Side-chain changes in a minibinder against a Bacillaceae HEAT repeat protein

A binder at this site must pair with scattered carboxylates and polar groups while also covering exposed leucine and aromatic side chains, and each polar group it buries gives up favorable contacts with water. The site lies mostly on helices of a HEAT repeat domain-containing protein from Bacillaceae.

Target sequence: MDLKLLKKSLETDDLKEVEHLLDVVGTKQVKEAIPLLLEFLKRTNNHQLRNQIALCLSDIGCDEVVKPIIDMINNPKTLGNRGTLLYSLEPFECSEHLDSLVHHLITGNFEVQAEAFQLIQAMKGRIPNEMLVKSIEALKDELSELERKHNVLSETLERLYSFKQI

Starting minibinder: NARLRALRFKFFSFVEEVSSQGKPTDEIKDYILKIRNLAREAKAIEDNYTDEEEIEEKADVLEEKFDDYKEEVEELLS

Here is the predicted structure of the unmutated complex.
Amino acid sequence: MDLKLLKKSLETDDLKEVEHLLDVVGTKQVKEAIPLLLEFLKRTNNHQLRNQIALCLSDIGCDEVVKPIIDMINNPKTLGNRGTLLYSLEPFECSEHLDSLVHHLITGNFEVQAEAFQLIQAMKGRIPNEMLVKSIEALKDELSELERKHNVLSETLERLYSFKQI
Amino acid sequence: NARLRALRFKFFSFVEEVSSQGKPTDEIKDYILKIRNLAREAKAIEDNYTDEEEIEEKADVLEEKFDDYKEEVEELLS
């Protein structure tokens, strides 16, 4: 694989210009491309290109890509465009990033919550005890807030139904 | 396989686009989950099959399902 050609294509910031090369890199699992792909994962403001880079990194299959992809999921510039980044992590063990995934499970849109849930359910590795305790507490706090919201909405619904009866 | 990779990207691009448009209804949530599973099926085919004719046949099935789901989601959003 000619990494100079890949770099030139990535510099266009245009997915159409690079997608064929990314398909080859991912299919052939070209590990030598990882540093270049990680550089452009961080640099690009094109969400479609970033997602395709993340899928390519995922298909190469080296664990070193996990933390950089998590960092991009946590980066404010990816807000609204995190579902594919999360999906790209599914081949990997993500136990060391439980705190980030619980945060996105709680705060994300439906797609983000579904992907974060999938990654958490797949965890088999070691989780630092402090991180585990904090994550349990965060979930308990969110469940308590949801119960309170449920009660208010339920009472409001009953009130609205009472307007229909005379 | 280049086709299956393109399908995975296509499937997740659509899900991400729909998800960015606001809070989905329960019906749209069901389609989002179905399309996410199609992408996982495509990855499983990439990992477990090598025969190109068989892969193309399976890819045709996945793409047909996606086109049906996409049409339903677009109908629900219109």

Each round alters the incumbent, the best design so far, and is compared with it; all changes are in the binder. Structures and outcomes alike are computed, and none has been checked by experiment.

Round 1. S13R with K29L is predicted to be severely damaging. On binder helix 1, Ser13 has no stable target contact, and arginine there only grazes target Gln48. On helix 2, Leu29 rests on target Phe110 as the lysine does. Binder Phe9, Glu16 and Ser19 lose contacts with target Asn51, Asn81 and Asn109, respectively, which suggests a disturbed helix 1, although neither change can be blamed alone.

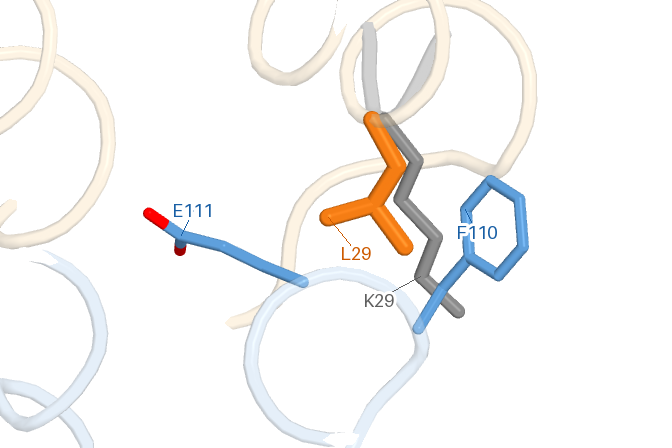
K29L near target Phe110 and Glu111, with the old binder laid onto the new pose; the old side chain is gray, the new one orange and target residues blue. Throughout, dashed lines are the polar contacts of just the one model drawn; the text goes by what most predictions agree on, which may be fewer bonds.

Round 2. R36M ranks better and becomes the incumbent. Arg36, on binder helix 2, forms a salt bridge with target Glu115 and a hydrogen bond to the backbone of target Ala114. Methionine gives these up but still lies against both residues, while binder Arg40 settles against target Glu90 and Gln118. A flexible nonpolar chain may cover this patch at a lower cost in shed water.

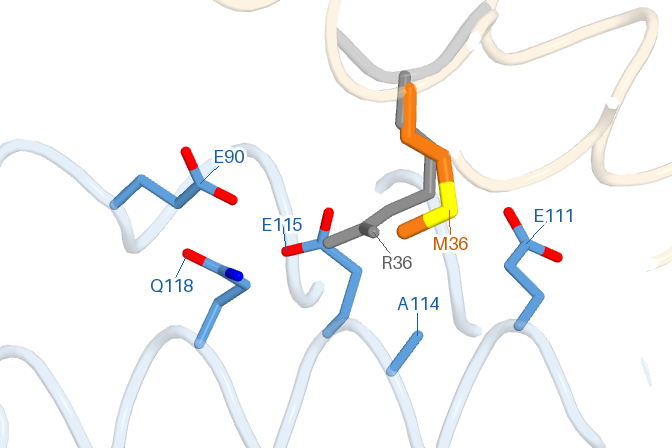
R36M among target Glu90, Glu111, Ala114, Glu115 and Gln118.

Round 3. With F12S and E46A the modelled interface improves, and both are carried forward. On binder helix 1, Phe12 covers target Gly83, Thr84, Tyr87 and Glu115; the much smaller serine hydrogen-bonds to Thr84, and binder Arg8 gains a hydrogen bond to target Tyr87. On helix 2, Ala46 removes a negative charge close to target Asp59. Better polar pairing, relief of repulsion or both could be responsible.

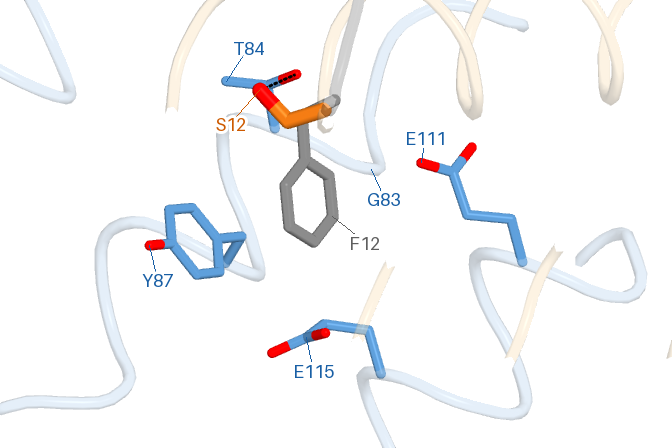
F12S with target Gly83, Thr84, Tyr87, Glu111 and Glu115.

Round 4. M36Q is predicted to be tolerated, without gain, so Met36 stays. Glutamine keeps the contact with target Glu115 and trades packing against target Ala114 for a hydrogen bond to the backbone of target Glu111. The exchange appears even, suggesting that an uncharged chain of this length serves whether polar or not.

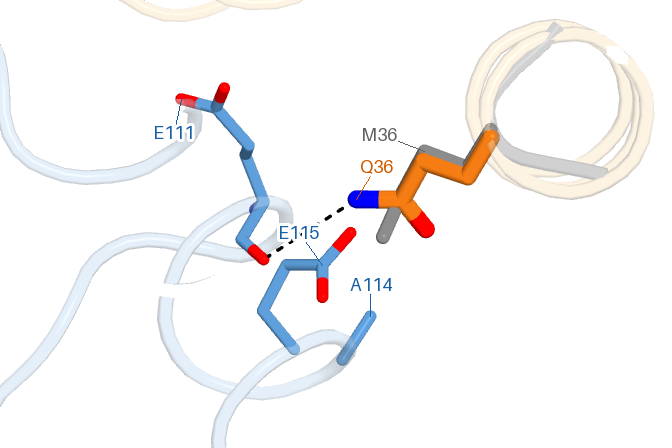
M36Q beside target Glu111, Ala114 and Glu115.

Round 5. I32L leaves computed binding about level and is not kept. Either isomer at this helix 2 position lies against the ring of target Phe110, so the placement of the branch seems to matter little.

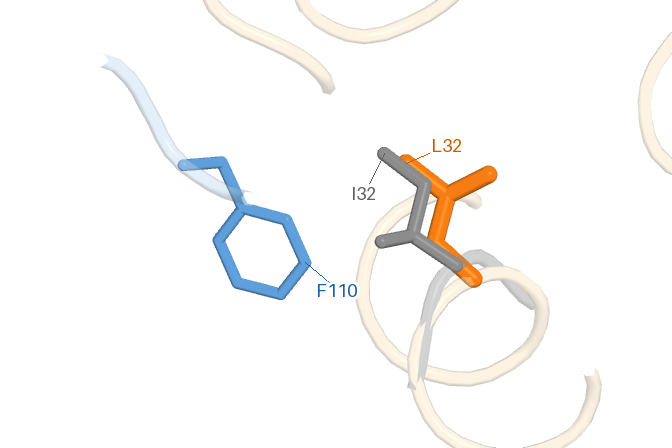
I32L next to target Phe110.

Round 6. N1H with F9E is expected to hurt, and the incumbent stands. The binder's first residue only skims the target in either form. Phe9, on helix 1, nestles among target Leu15, Gln48, Asn51, Gln52 and Leu55, whereas glutamate retains only Gln52 and Leu55. Replacing a broad ring with a charge beside leucines is the likelier cause, though it is not tested alone.

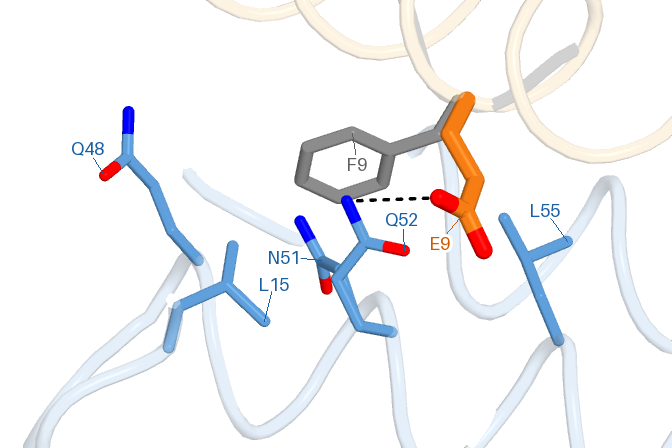
F9E among target Leu15, Gln48, Asn51, Gln52 and Leu55.

Round 7. Computed binding goes down sharply with R8W. Arg8, on binder helix 1, links target Asp59 and Tyr87 through a salt bridge and a hydrogen bond. Tryptophan lies against both and against target Leu55 but makes neither bond, and binder Ser12 loses its hydrogen bond to target Thr84. Added nonpolar surface apparently cannot replace this polar network.

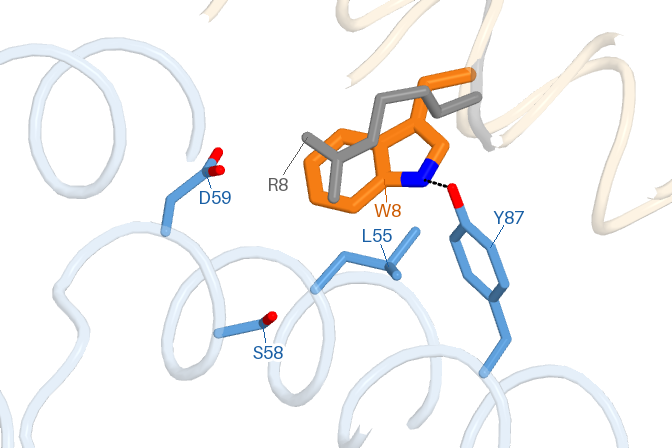
R8W with target Leu55, Ser58, Asp59 and Tyr87.

Round 8. E16P ranks worse. Glu16, on binder helix 1, hydrogen-bonds to target Asn51 and to the side chain and backbone of target Thr84, and rests against target Asn81. Proline makes no lasting contact. The missing bonds probably account for the result, and proline, lacking a backbone NH, may also strain the helix.

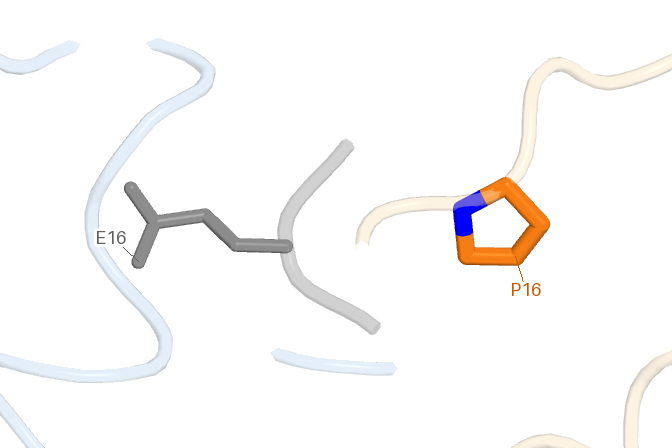
E16P, with the old binder laid onto the new pose and no target residue near enough to draw.

Round 9. The modelled interface deteriorates with I32K. Lysine still touches target Phe110 and adds a salt bridge with target Glu111, but Pro24 in the binder's loop comes away from Phe110. The ion pair seems a poor exchange for nonpolar cover around the ring, which isoleucine and leucine both supply.

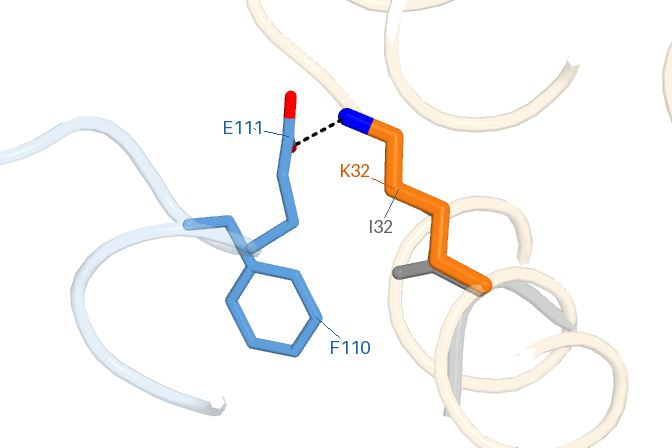
I32K beside target Phe110 and Glu111.

Round 10. S19N ranks about the same and is not adopted. Ser19, on binder helix 1, touches target Glu111; asparagine also hydrogen-bonds to that residue's backbone and reaches target Asn109. These additions bring no evident benefit, perhaps because they only replace interactions with water.

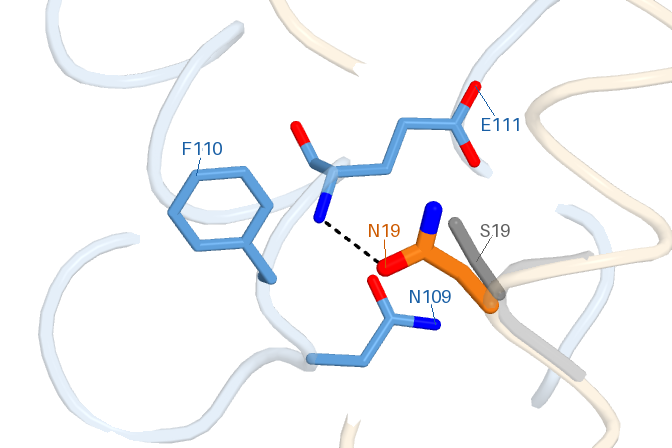
S19N with target Asn109, Phe110 and Glu111.

Round 11. A2G is predicted to be neutral, leaving the incumbent in place. At the start of binder helix 1, alanine and glycine alike only brush target Asp23, so the methyl group has little to contribute there.

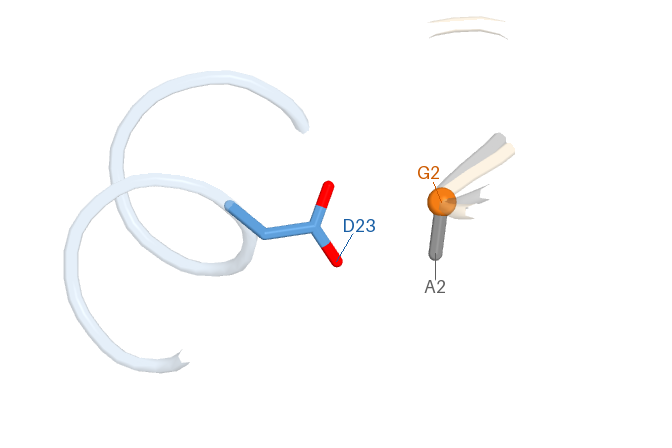
A2G near target Asp23.

Round 12. E16K is expected to hurt badly. Lysine removes the like-charge pairing with target Glu111 and hydrogen-bonds to target Asn81, but forfeits the bonds to target Asn51 and Thr84. A carboxylate accepts hydrogen bonds, whereas an ammonium group only donates them. Taken with the proline result, this suggests that an acceptor here matters more than avoiding the nearby negative charge.

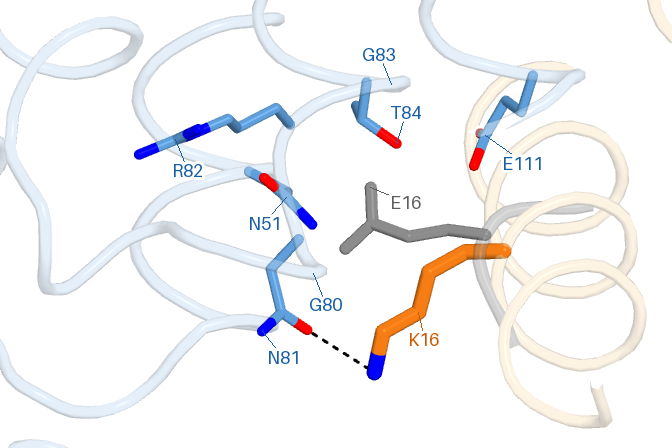
E16K among target Asn51, Asn81, Thr84, Glu111 and their neighbors.

Round 13. R5Y is predicted to be tolerated but does not displace the incumbent. Arg5, on binder helix 1, forms salt bridges with target Asp23 and Asp59. Tyrosine instead spreads over target Glu19, Leu22, Asp23, Gln52 and Leu55, hydrogen-bonding to Gln52. Either the new contacts compensate for the salt bridges, or the position contributes little.

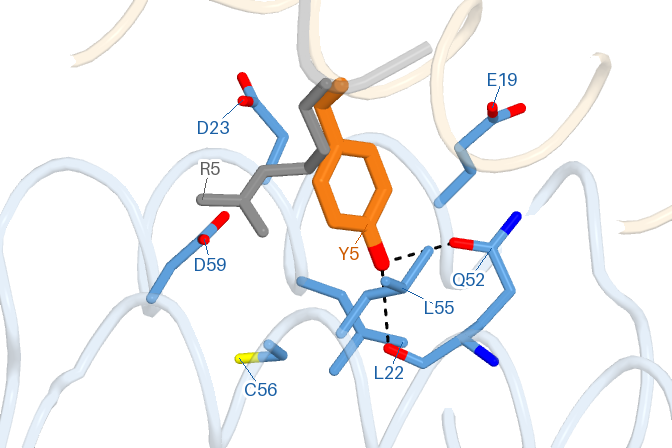
R5Y with target Glu19, Leu22, Asp23, Gln52, Leu55, Cys56 and Asp59.

Round 14. R8I with K43Q ranks worse. Binder Ile8 touches target Leu55 and Tyr87 but cannot reproduce arginine's bonds to target Asp59 and Tyr87. Position 43, on helix 2, has only glancing contacts before and after. The changes are not separated, but the tryptophan result points toward the loss of Arg8.

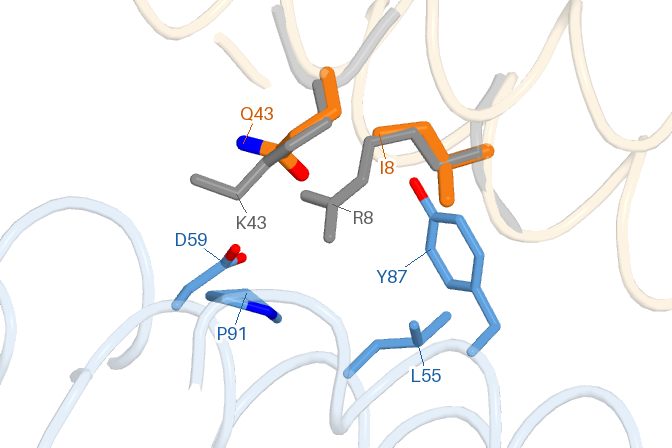
R8I and K43Q near target Leu55, Asp59, Tyr87 and Pro91.

Round 15. Computed binding holds steady with K29Q, which is not kept. Glutamine lies against target Phe110 as lysine does, so this contact appears not to need a charge. That casts some suspicion on S13R in round 1, although leucine at binder position 29 has not been tried alone.

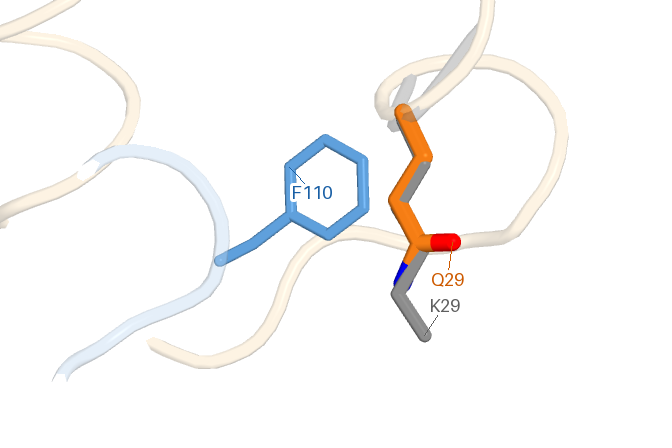
K29Q next to target Phe110.

Round 16. R5L with V15F is predicted to be damaging. Binder Leu5 still touches target Asp23 but forms no salt bridges. Further along helix 1, Phe15 keeps valine's contact with target Glu111 and extends to target Gly83. Since tyrosine at position 5 gives up the same salt bridges without penalty, the bulk of Phe15 may be at fault, but the contacts do not settle this.

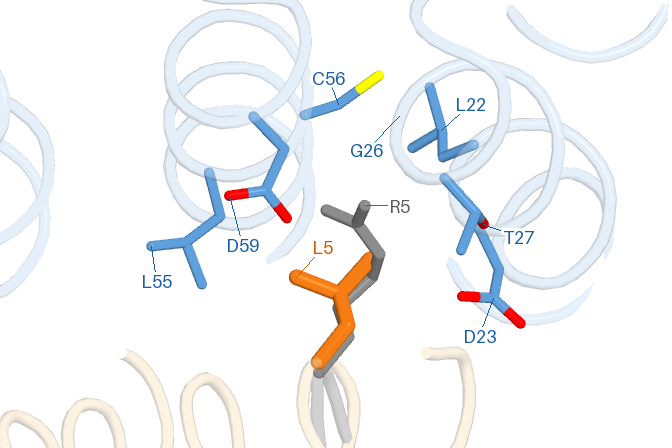
R5L with target Asp23, Gly26, Asp59 and surrounding residues.

Round 17. With R8K and R40V the modelled interface deteriorates greatly. Binder Lys8 preserves the salt bridge with target Asp59 but loses the hydrogen bond to target Tyr87. On helix 2, Arg40 pairs with target Glu90 and Glu115 and leans on target Gln118, whereas valine scarcely reaches the surface. Depriving those glutamates of their partner is plausibly costly, though either change may contribute.

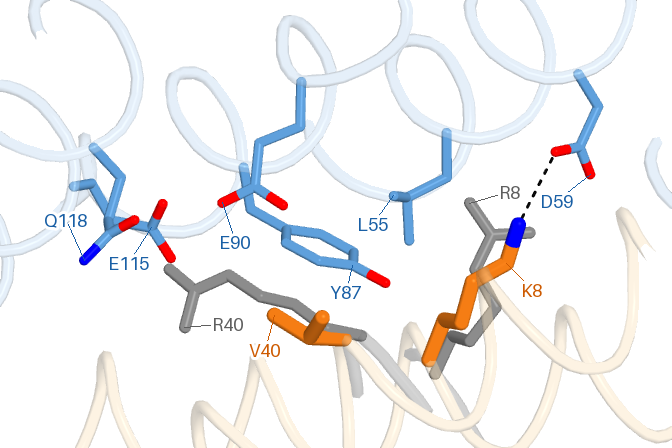
R8K and R40V with target Leu55, Asp59, Tyr87, Glu90, Glu115 and Gln118.

Round 18. R5A ranks about level with the incumbent, which is retained. Alanine gives up the salt bridges with target Asp23 and Asp59 and offers almost nothing in return. Binder Arg5 therefore appears dispensable, which strengthens the suspicion of V15F in round 16.

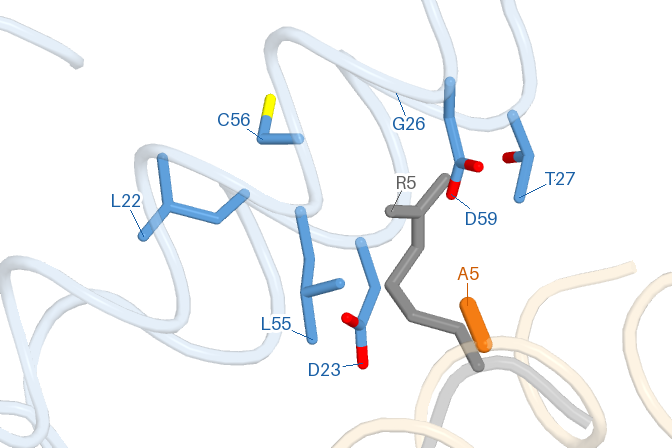
R5A with target Asp23, Gly26, Thr27, Asp59 and nearby residues.

The best design overall is the incumbent from round 3, which carries F12S, R36M and E46A. It ranks far better than the starting design, and its interface is predicted with confidence.

Final sequence: NARLRALRFKFSSFVEEVSSQGKPTDEIKDYILKIMNLAREAKAIADNYTDEEEIEEKADVLEEKFDDYKEEVEELLS

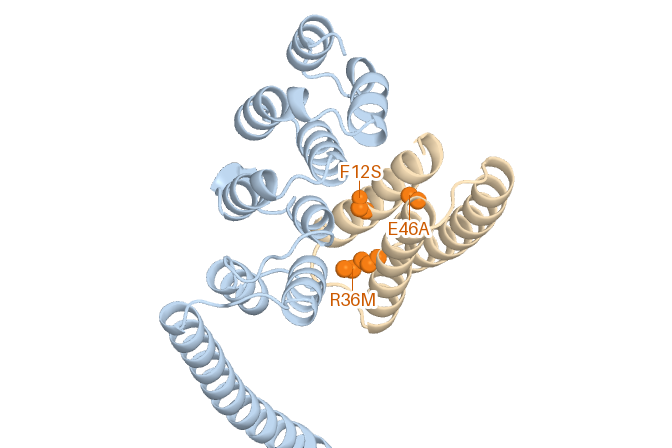
The final complex, with the target pale blue, the binder pale orange and the side chains that differ from the start as orange spheres.

On binder helix 1, the predictions favor specific polar partners: arginine at position 8 to link target Asp59 and Tyr87, and glutamate at 16 to accept hydrogen bonds from target Asn51 and Thr84. Single changes support both. Paired changes suggest, less firmly, an aromatic ring at 9 against target Leu15 and Leu55, and a small hydroxyl side chain at 12 beside target Thr84.

On binder helix 2, they favor an aliphatic residue at 32 against target Phe110 and an uncharged methionine or glutamine at 36 over target Glu115. Arginine at 40, facing target Glu90 and Glu115, and the absence of an acid at 46, near target Asp59, also appear preferred, again on the evidence of pairs. Binder positions 2, 5, 19 and 29 accept the single changes tried, even where these remove salt bridges.

The models disfavor nonpolar replacements at binder position 8, proline or lysine at 16 and lysine at 32, and more tentatively an acid at 9, arginine at 13, a bulky ring at 15 and valine at 40. Although the site is acidic, positive charge is expected to help only at particular positions, and it is a poor substitute for an existing hydrogen-bond network or nonpolar contact.